Engineer: The target is a holo-[acyl-carrier-protein] synthase from Gemmatimonadota, and the sequence may be one domain of it. This enzyme family attaches the phosphopantetheine arm to acyl carrier proteins.
Target sequence: MAVIAIGLDVVEVARARGLLERHHDRILDRTLTPEERLYVDSLGDPAPAFAARLAAKEAVFKALQVFDGARTIGWRDIGVRRLGDGRPEAVLLGHAAAVVSRRDLTLHLSLSHSRDVAAAVAILEDAPRLGVS
The binder is a minibinder of 92 residues.
Starting binder: GLSDEEIMRELRSLAKNSEYDDELAEVLATMVRNPDDPEAQAEAEARFEEIVAEHSGRAAILYQVVKQVISENSPNPERFAPVLRLFARYVQ
What does the site look like?

Analyst: It joins two surfaces. One is helical, with target Arg15, Leu19, His23, Arg26 and Arg30, plus Glu58, Lys62 and Trp75. The other is made of strands, with target Ile6, Leu8 and Val10 beside Ser110, Leu111, Ala119, Val121 and Ile123. So it offers greasy patches ringed by charge, mostly positive on the helices. Binder helix 1 lies on the helical side, helix 2 runs along target residues 3 to 10, and helices 4 and 5 cover the other strands. All structures and binding effects discussed here come from computation; none has been measured at the bench.

Engineer: Step 1 is p.Pro75Leu, in the loop before helix 5. What does the proline do?

Analyst: It packs on target Glu125. The swap is predicted to be helpful, so it joins the baseline. Leu75 packs on target His108 instead, and binder Asn73 gains a hydrogen bond to that histidine. Leucine's larger greasy side chain probably suits this spot better.

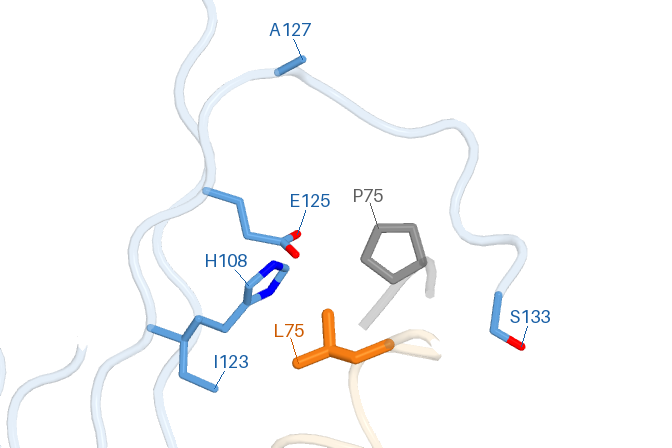
Close-up of p.Pro75Leu with target His108 and Glu125; the old side chain is gray, the new one orange and the target's residues blue. These views use one predicted model apiece and draw its polar contacts as dashes; the description keeps to bonds found in a majority of the models.

Engineer: Step 2 is p.Phe80Trp, in helix 5.

Analyst: Phe80 packs on target Val3 and Ile123. Predicted binding is stronger with the swap, and the baseline now carries Trp80 as well as Leu75. The tryptophan packs on target Ile6 and Ile123, and binder Gln68 gains a hydrogen bond to the backbone of Leu111. A larger aromatic ring probably fills this greasy patch better.

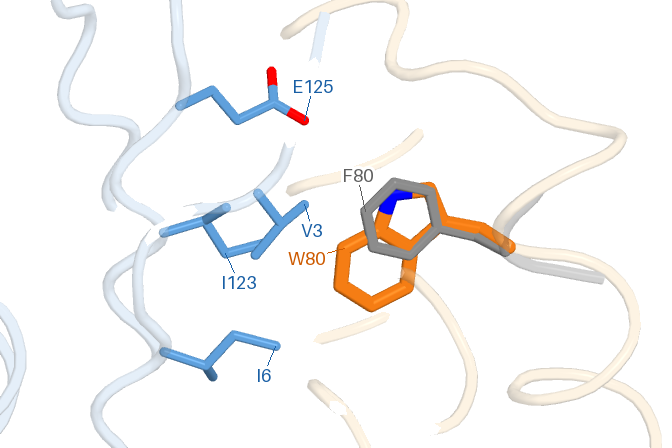
Close-up of p.Phe80Trp with target Val3, Ile6 and Ile123.

Engineer: Step 3 combines p.Asp4Ser and p.Ile7Leu in helix 1 with p.Arg58Tyr and p.Gln64Asp in helix 4.

Analyst: Asp4 forms salt bridges with target Arg26 and Arg30, Ile7 packs on His23, Arg26 and Ile27, Arg58 packs on Val10, and Gln64 hydrogen-bonds to Ser112. Together the swaps are predicted to be harmless, and the baseline stays. Ser4 keeps a hydrogen bond to Arg30, Leu7 keeps all of its contacts, and Tyr58 adds Val117 and a hydrogen bond to Glu12, while Asp64 loses its contact. Gains and losses may offset each other.

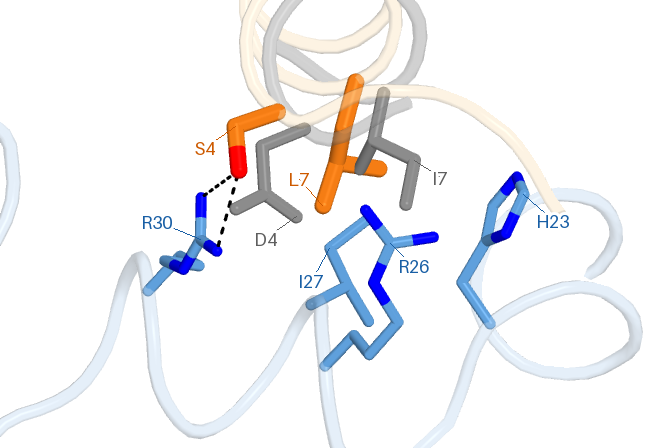
Close-up of p.Asp4Ser and p.Ile7Leu with target His23, Arg26, Ile27 and Arg30.

Engineer: Step 4 has p.Leu2Phe in the first loop, p.Ile7Trp and p.Leu11Ile in helix 1, and p.Val69Pro in helix 4.

Analyst: Leu2 packs on target His23, and its backbone hydrogen-bonds to Arg26. Ile7 sits on His23, Arg26 and Ile27; Leu11 on Ile27, Thr31, Leu54 and Trp75; Val69 on His108, Leu109, Ser110, Val121 and Ile123. The predicted effect is negative, so the baseline is unchanged. Phe2 has no steady contact, Ile11 loses Leu54, and Pro69 keeps only Ser110. Trp7 does add Arg30. Proline generally disrupts helices, which may contribute, but no single swap can be blamed.

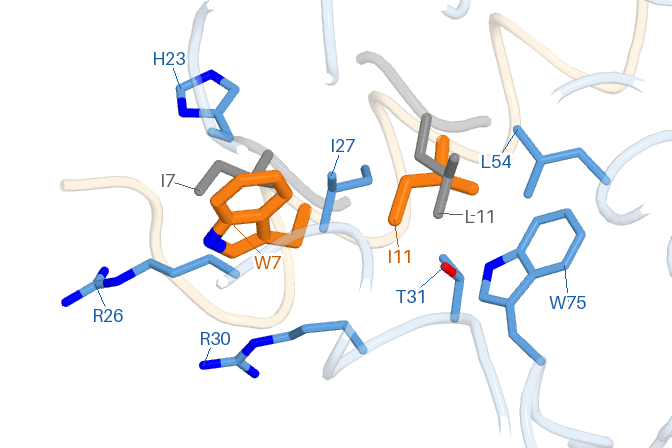
Close-up of p.Ile7Trp and p.Leu11Ile with target His23, Arg26, Ile27, Arg30, Leu54 and Trp75.

Engineer: Step 5 groups p.Met8Trp and p.Ser13Asn in helix 1, p.Ala29Trp in helix 2 and p.Val69Tyr in helix 4.

Analyst: Met8 packs on target Arg30, Ser13 hydrogen-bonds to Arg15, Ala29 packs on Ile6, and Val69 has the strand contacts just described. This group is predicted to be strongly harmful, and none of it is kept. Trp8 moves to Trp75, Asn13 reaches Arg15 only through its backbone, and Trp29 gains Ala5 and backbone hydrogen bonds to Val3 and Ile4. Tyr69 holds His108 and Ile123 and adds a hydrogen bond to Glu125, but loses the rest. Three bulky aromatics may crowd the interface.

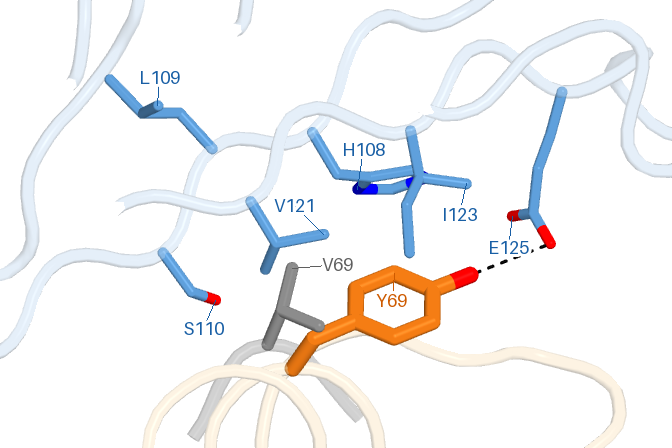
Close-up of p.Val69Tyr with target His108, Leu109, Ser110, Val121, Ile123 and Glu125.

Engineer: Step 6 tests p.Ile7Leu alone.

Analyst: Ile7 packs on target His23, Arg26 and Ile27. The swap is predicted to be harmless, and the baseline keeps isoleucine. Leu7 packs on the same three residues, as expected for two greasy side chains of equal size.

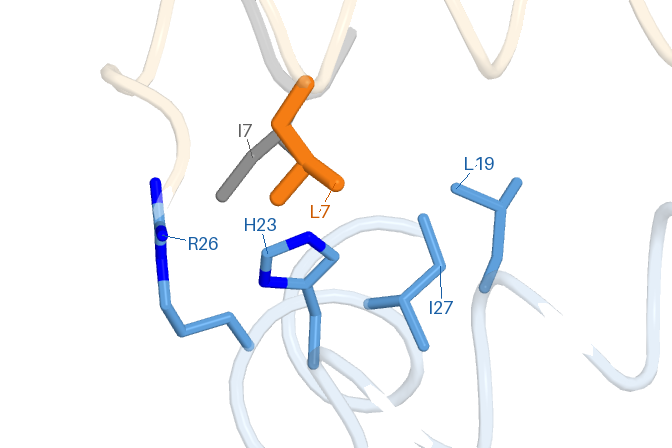
Close-up of p.Ile7Leu with target His23, Arg26 and Ile27.

Engineer: Step 7 is p.Ala15Asn in helix 1, p.Leu24Trp in helix 2, p.Asn73Leu in helix 4 and p.Trp80Ile in helix 5.

Analyst: Ala15 packs on target Trp75, Leu24 on Leu8, and Trp80 on Ile6 and Ile123, while Asn73 packs on His108 and hydrogen-bonds to it. Predicted binding is far weaker, and the baseline stands. Asn15 shifts to Glu58, Trp24 keeps Leu8, and Leu73 adds Ile123 but gives up its hydrogen bond. Ile80 has no steady contact, so losing the large aromatic may matter, though the swaps come as a group.

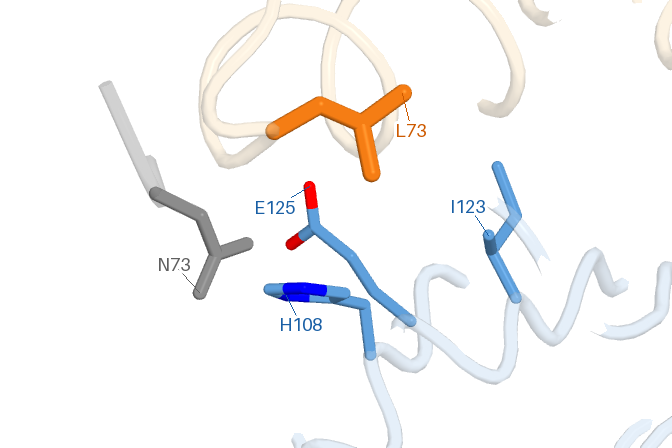
Close-up of p.Asn73Leu with target His108, Ile123 and Glu125, the old binder laid onto the new pose.

Engineer: Step 8 has p.Ser3Ala in the first loop, p.Asp21Asn in helix 2, and p.Arg58Tyr and p.Glu72Asp in helix 4.

Analyst: Ser3 only grazes target Arg26. Asp21 packs on Leu8 and hydrogen-bonds to the backbone of Val10, but sits near the like-charged Asp9. Arg58 packs on Val10, and Glu72 on Arg87. The group is predicted to be neutral, leaving the baseline as it is. Asn21 hydrogen-bonds to Asp9 instead of Val10, Tyr58 again reaches Glu12 and Val117, and Asp72 stays on Arg87. Easing the charge clash may be offset by contacts lost elsewhere, including those of Leu2.

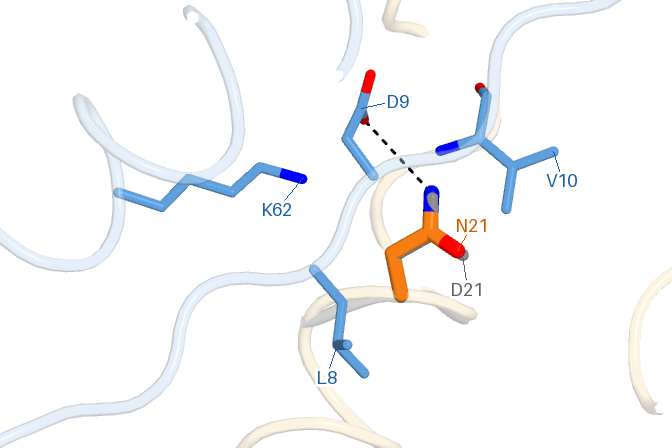
Close-up of p.Asp21Asn with target Leu8, Asp9 and Val10.

Engineer: Step 9 is p.Asp22Asn, in helix 2.

Analyst: Asp22 forms a salt bridge with target Lys62. Removing the charge is predicted to be harmless, and the baseline keeps aspartate. Asn22 still hydrogen-bonds to Lys62, so a polar partner seems to be enough.

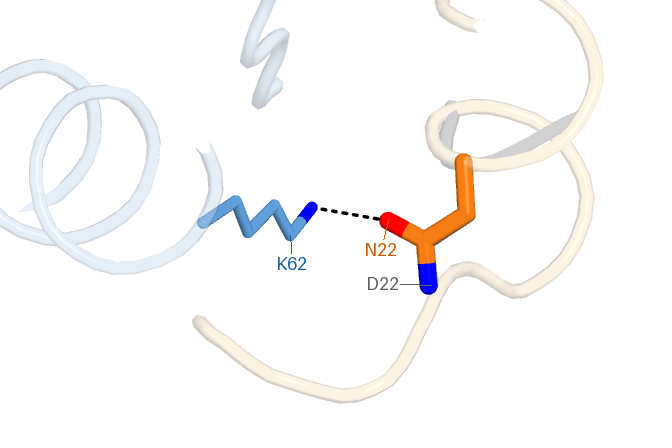
Close-up of p.Asp22Asn with target Lys62.

Engineer: Step 10 is p.Arg58Phe, in helix 4.

Analyst: Arg58 packs on target Val10. The predicted effect is close to nil, so arginine stays in the baseline. Phe58 packs on Val10 and Val117, but Gln68 loses its hydrogen bond to the backbone of Leu111, which may cancel the gain.

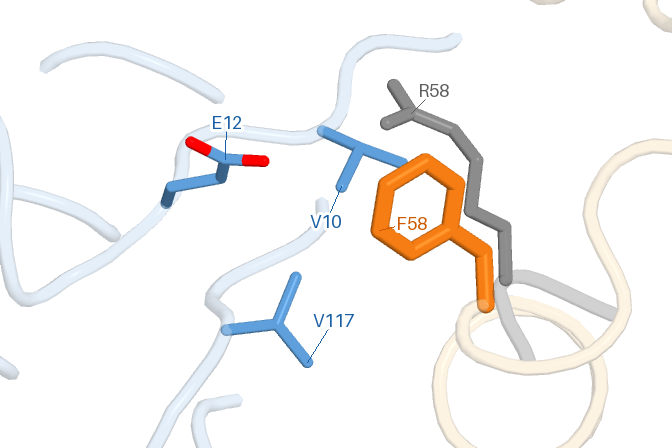
Close-up of p.Arg58Phe with target Val10, Glu12 and Val117.

Engineer: Step 11 is p.Glu72Gln, also in helix 4.

Analyst: Glu72 packs on target Arg87. This swap too is predicted to be harmless, and the baseline does not move. Gln72 still packs on Arg87, so the negative charge seems to add little here.

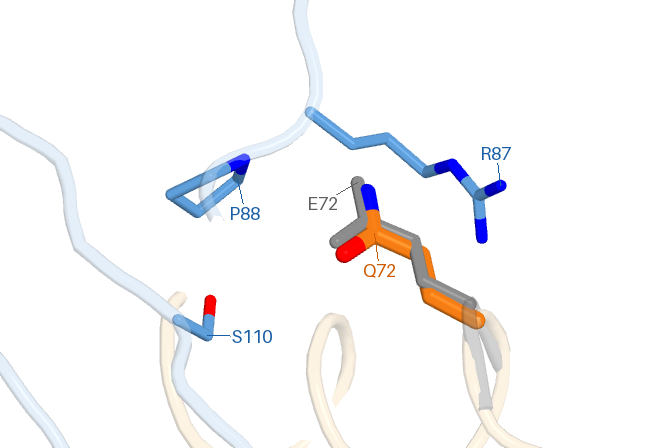
Close-up of p.Glu72Gln with target Arg87, Pro88 and Ser110.

Engineer: Step 12 returns to position 58 with p.Arg58Asp.

Analyst: The arginine's contact is target Val10. Predicted binding is essentially unchanged, and Arg58 remains. Asp58 merely brushes Val10 and Val117. Since such different side chains all score alike here, the position probably contributes little.

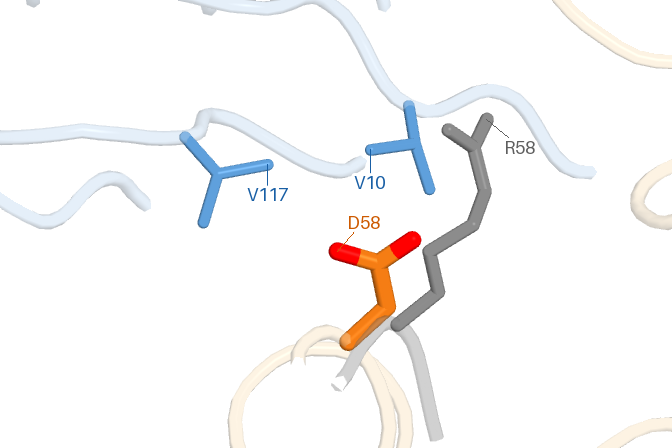
Close-up of p.Arg58Asp with target Val10 and Val117.

Engineer: Step 13 is p.Asp4Asn, in helix 1.

Analyst: Asp4 forms salt bridges with target Arg26 and Arg30. Even so, the swap is predicted to be harmless; the baseline keeps Asp4. Asn4 hydrogen-bonds to Arg30 and packs on it, which may make up for the lost charge.

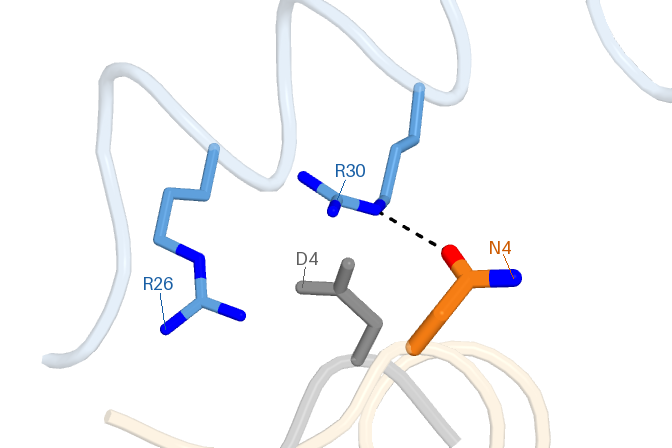
Close-up of p.Asp4Asn with target Arg26 and Arg30.

Engineer: Step 14 joins p.Ala15Arg in helix 1, p.Arg33Trp in helix 2, and p.Val65Ser and p.Asn73Thr in helix 4.

Analyst: Ala15 packs on target Trp75, Arg33 hydrogen-bonds to the backbone of Val3 and Ile4, Val65 packs on Leu111, Ser112, Ala119, Ala120 and Val121, and Asn73 holds His108. The group is predicted to be harmful, and the baseline is retained. Arg15 gains a salt bridge to Glu58, but Trp33 loses Ile4, Thr73 loses its hydrogen bond, and Ser65 packs only on Val121. A small polar side chain probably suits that greasy patch poorly, though the swaps are not separated.

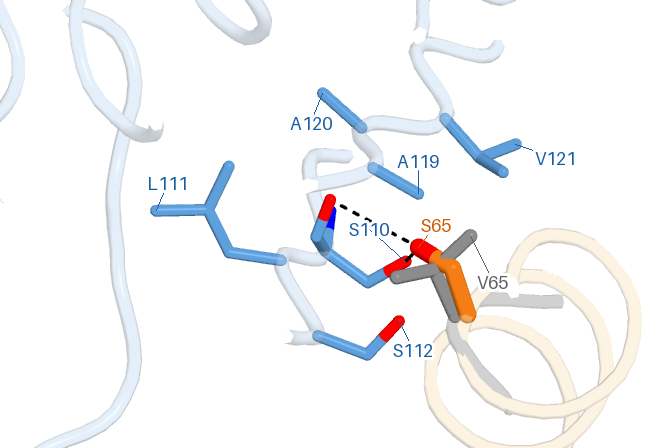
Close-up of p.Val65Ser with target Ser110, Leu111, Ser112, Ala119, Ala120 and Val121.

Engineer: Step 15 is p.Leu2Ile in the first loop, p.Asp22Asn and p.Arg33Gln in helix 2, and p.His55Asn in a loop.

Analyst: Leu2 packs on target His23 with a backbone hydrogen bond to Arg26, Asp22 pairs with Lys62, Arg33 hydrogen-bonds to the backbone of Val3 and Ile4, and His55 has no steady contact. The predicted effect is positive, and all four swaps enter the baseline. Ile2 and Gln33 keep their predecessors' contacts, Asn22 hydrogen-bonds to Lys62, and Asn55 still touches nothing. Binder Ile61 even loses some packing, so the contacts don't explain the gain.

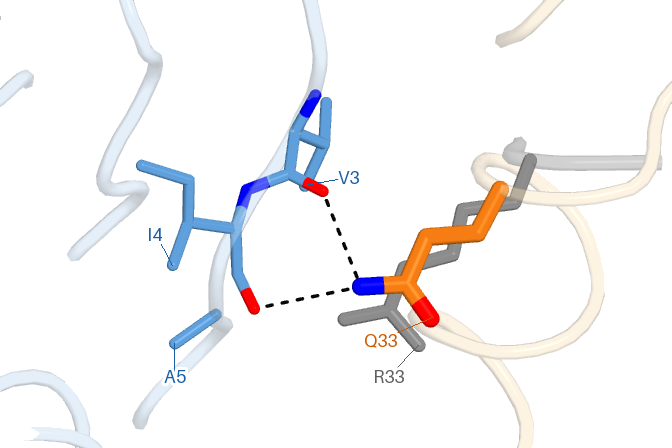
Close-up of p.Arg33Gln with target Val3, Ile4 and Ala5.

Engineer: Step 16 is p.Ile2Asp in the first loop, p.Leu14Phe in helix 1, and p.Arg79Leu and p.Trp80Ile in helix 5.

Analyst: Ile2 packs on target His23, Leu14 on Val11, Arg15, Ala16 and Leu19, and Trp80 on Ile6 and Ile123; Arg79 hydrogen-bonds to the backbone of Met1. Predicted binding is weaker, so the new baseline holds. Asp2 gains a hydrogen bond to His23, and Phe14 trades Ala16 for Leu54. Leu79 loses Met1 and packs on Glu125, while Ile80 loses Ile6. The smaller side chain at 80 may again be part of the cost.

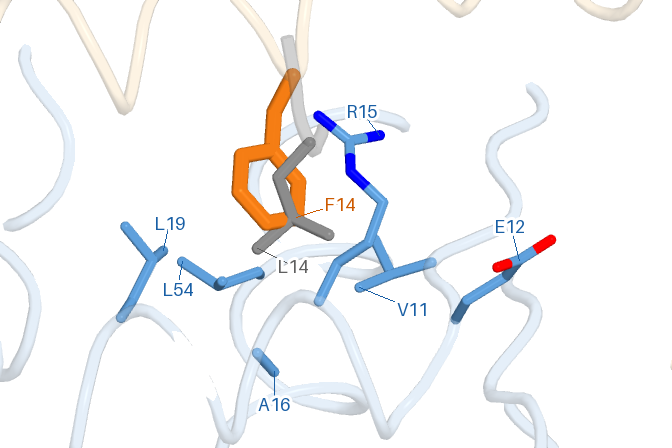
Close-up of p.Leu14Phe with target Val11, Arg15, Ala16, Leu19 and Leu54.

Engineer: Step 17 is p.Ile2Glu in the first loop, p.Lys16Trp in helix 1, p.Leu24Tyr in helix 2 and p.Val65Trp in helix 4.

Analyst: Ile2 has its His23 and Arg26 contacts, Lys16 packs on target Trp75 and forms a salt bridge with Glu58, Leu24 packs on Leu8, and Val65 covers Leu111 to Val121. The group is predicted to be severely harmful, and the baseline stays put. Glu2 loses Arg26, Trp16 touches nothing steadily, and Tyr24 hardly meets Leu8. Trp65 keeps most of its packing. Losing the lysine's charge opposite Glu58 is one plausible cost among several.

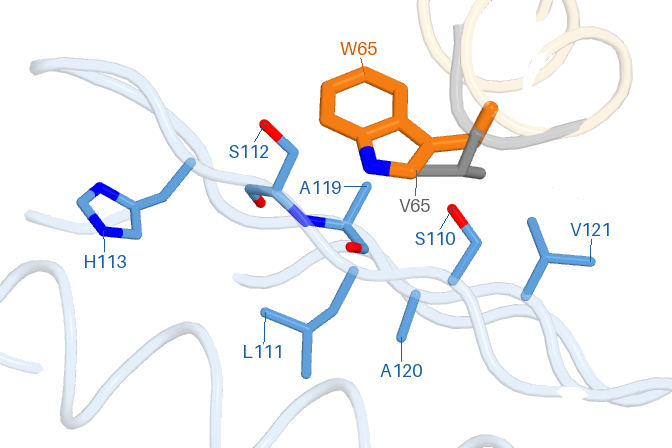
Close-up of p.Val65Trp with target Leu111, Ser112, Ala119, Ala120 and Val121.

Engineer: Step 18 is p.Ala15Asp in helix 1 with p.Leu62Lys, p.Val65Trp and p.Gln68Leu in helix 4.

Analyst: Ala15 packs on target Trp75, Leu62 on Leu8 and Val10, and Val65 on the strand patch, while Gln68 hydrogen-bonds to Ser110 and the backbone of Leu111. Predicted binding is much weaker, and nothing is carried forward. Asp15 sits near the like-charged Asp9 and Glu58, Lys62 loses its greasy contacts, Trp65 shifts to Leu8, Val10 and Ala119, and Leu68 swaps its hydrogen bonds for packing on Ala119, Ala120 and Val121. Repulsion at Asp15 probably hurts, but its share is unknown.

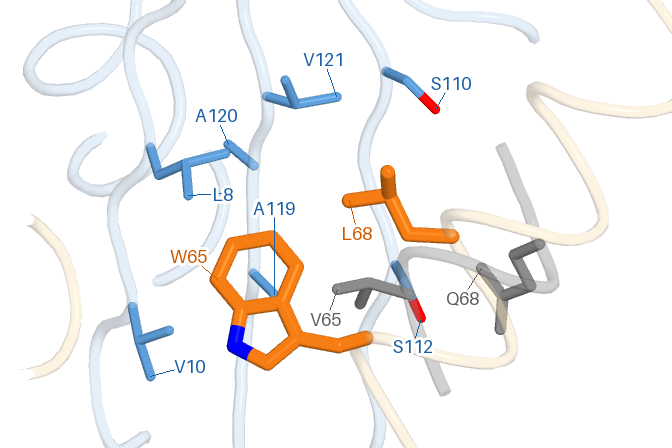
Close-up of p.Val65Trp and p.Gln68Leu with target Leu8, Val10, Ser110, Ala119, Ala120 and Val121, the old binder laid onto the new pose.

Engineer: Step 19 is p.Leu14Thr, in helix 1.

Analyst: Leu14 packs on target Val11, Arg15, Ala16 and Leu19. The swap is predicted to be harmless, and leucine stays in the baseline. Thr14 keeps only Arg15 and Leu19, as its smaller size would suggest. The contacts don't show why that loss costs so little.

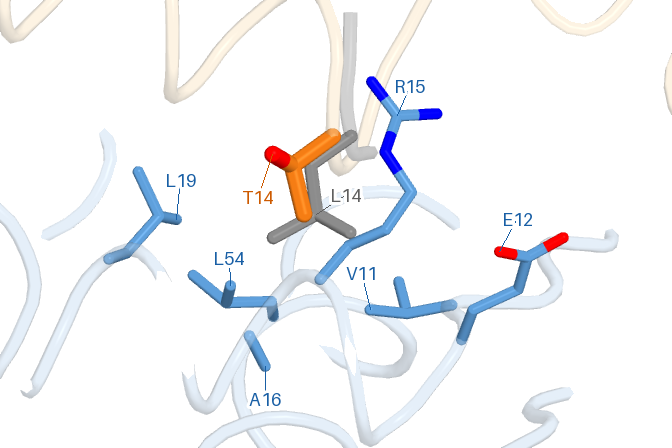
Close-up of p.Leu14Thr with target Val11, Arg15, Ala16 and Leu19.

Engineer: Which design is best overall?

Analyst: The baseline set at step 15. It carries p.Leu2Ile, p.Asp22Asn, p.Arg33Gln, p.His55Asn, p.Pro75Leu and p.Phe80Trp, and its predicted binding is far stronger than the starting design's.
Final binder: GISDEEIMRELRSLAKNSEYDNELAEVLATMVQNPDDPEAQAEAEARFEEIVAENSGRAAILYQVVKQVISENSLNPERWAPVLRLFARYVQ

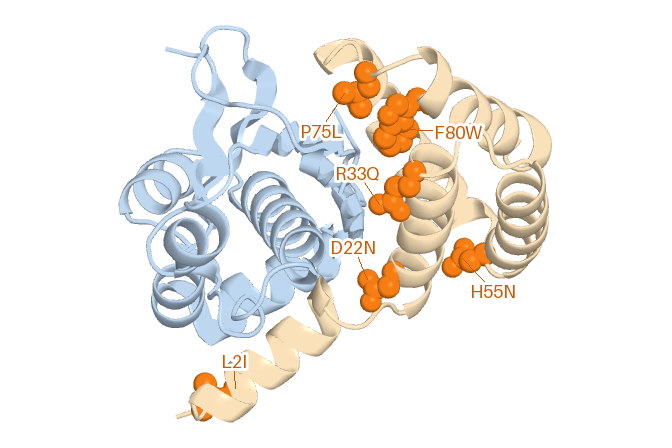
The whole final complex, target pale blue and binder pale orange, with side chains that differ from the start as orange spheres.

Engineer: What does this target want from a binder?

Analyst: The predictions favor a greasy core with polar edges. The clearest evidence is at positions 75 and 80, where leucine and tryptophan each help alone, near target His108 and against Ile6 and Ile123. Isoleucine at 80 appears only in groups that lose.

On helix 4, the predictions favor keeping Val65 and Val69 against the strands, Leu62 on Leu8 and Val10, and Gln68 bonded to Ser110 and Leu111. Replacements there fare badly, but always in company, so the blame is shared. The same doubt covers Ala15, Lys16 opposite Glu58, and Leu24 on Leu8.

Some positions are forgiving. Position 7 accepts leucine, 14 threonine, 72 glutamine, and 58 almost anything tried. At 4 and 22, asparagine can replace aspartate, so a polar partner for Arg30 or Lys62 seems to matter more than a full charge.

What to avoid, as far as grouped swaps can show, is a polar or charged residue facing the greasy strands, an acid near Asp9 and Glu58, and bulky aromatics added to tightly packed helices. A new contact alone is a poor guide: several losing groups gain some.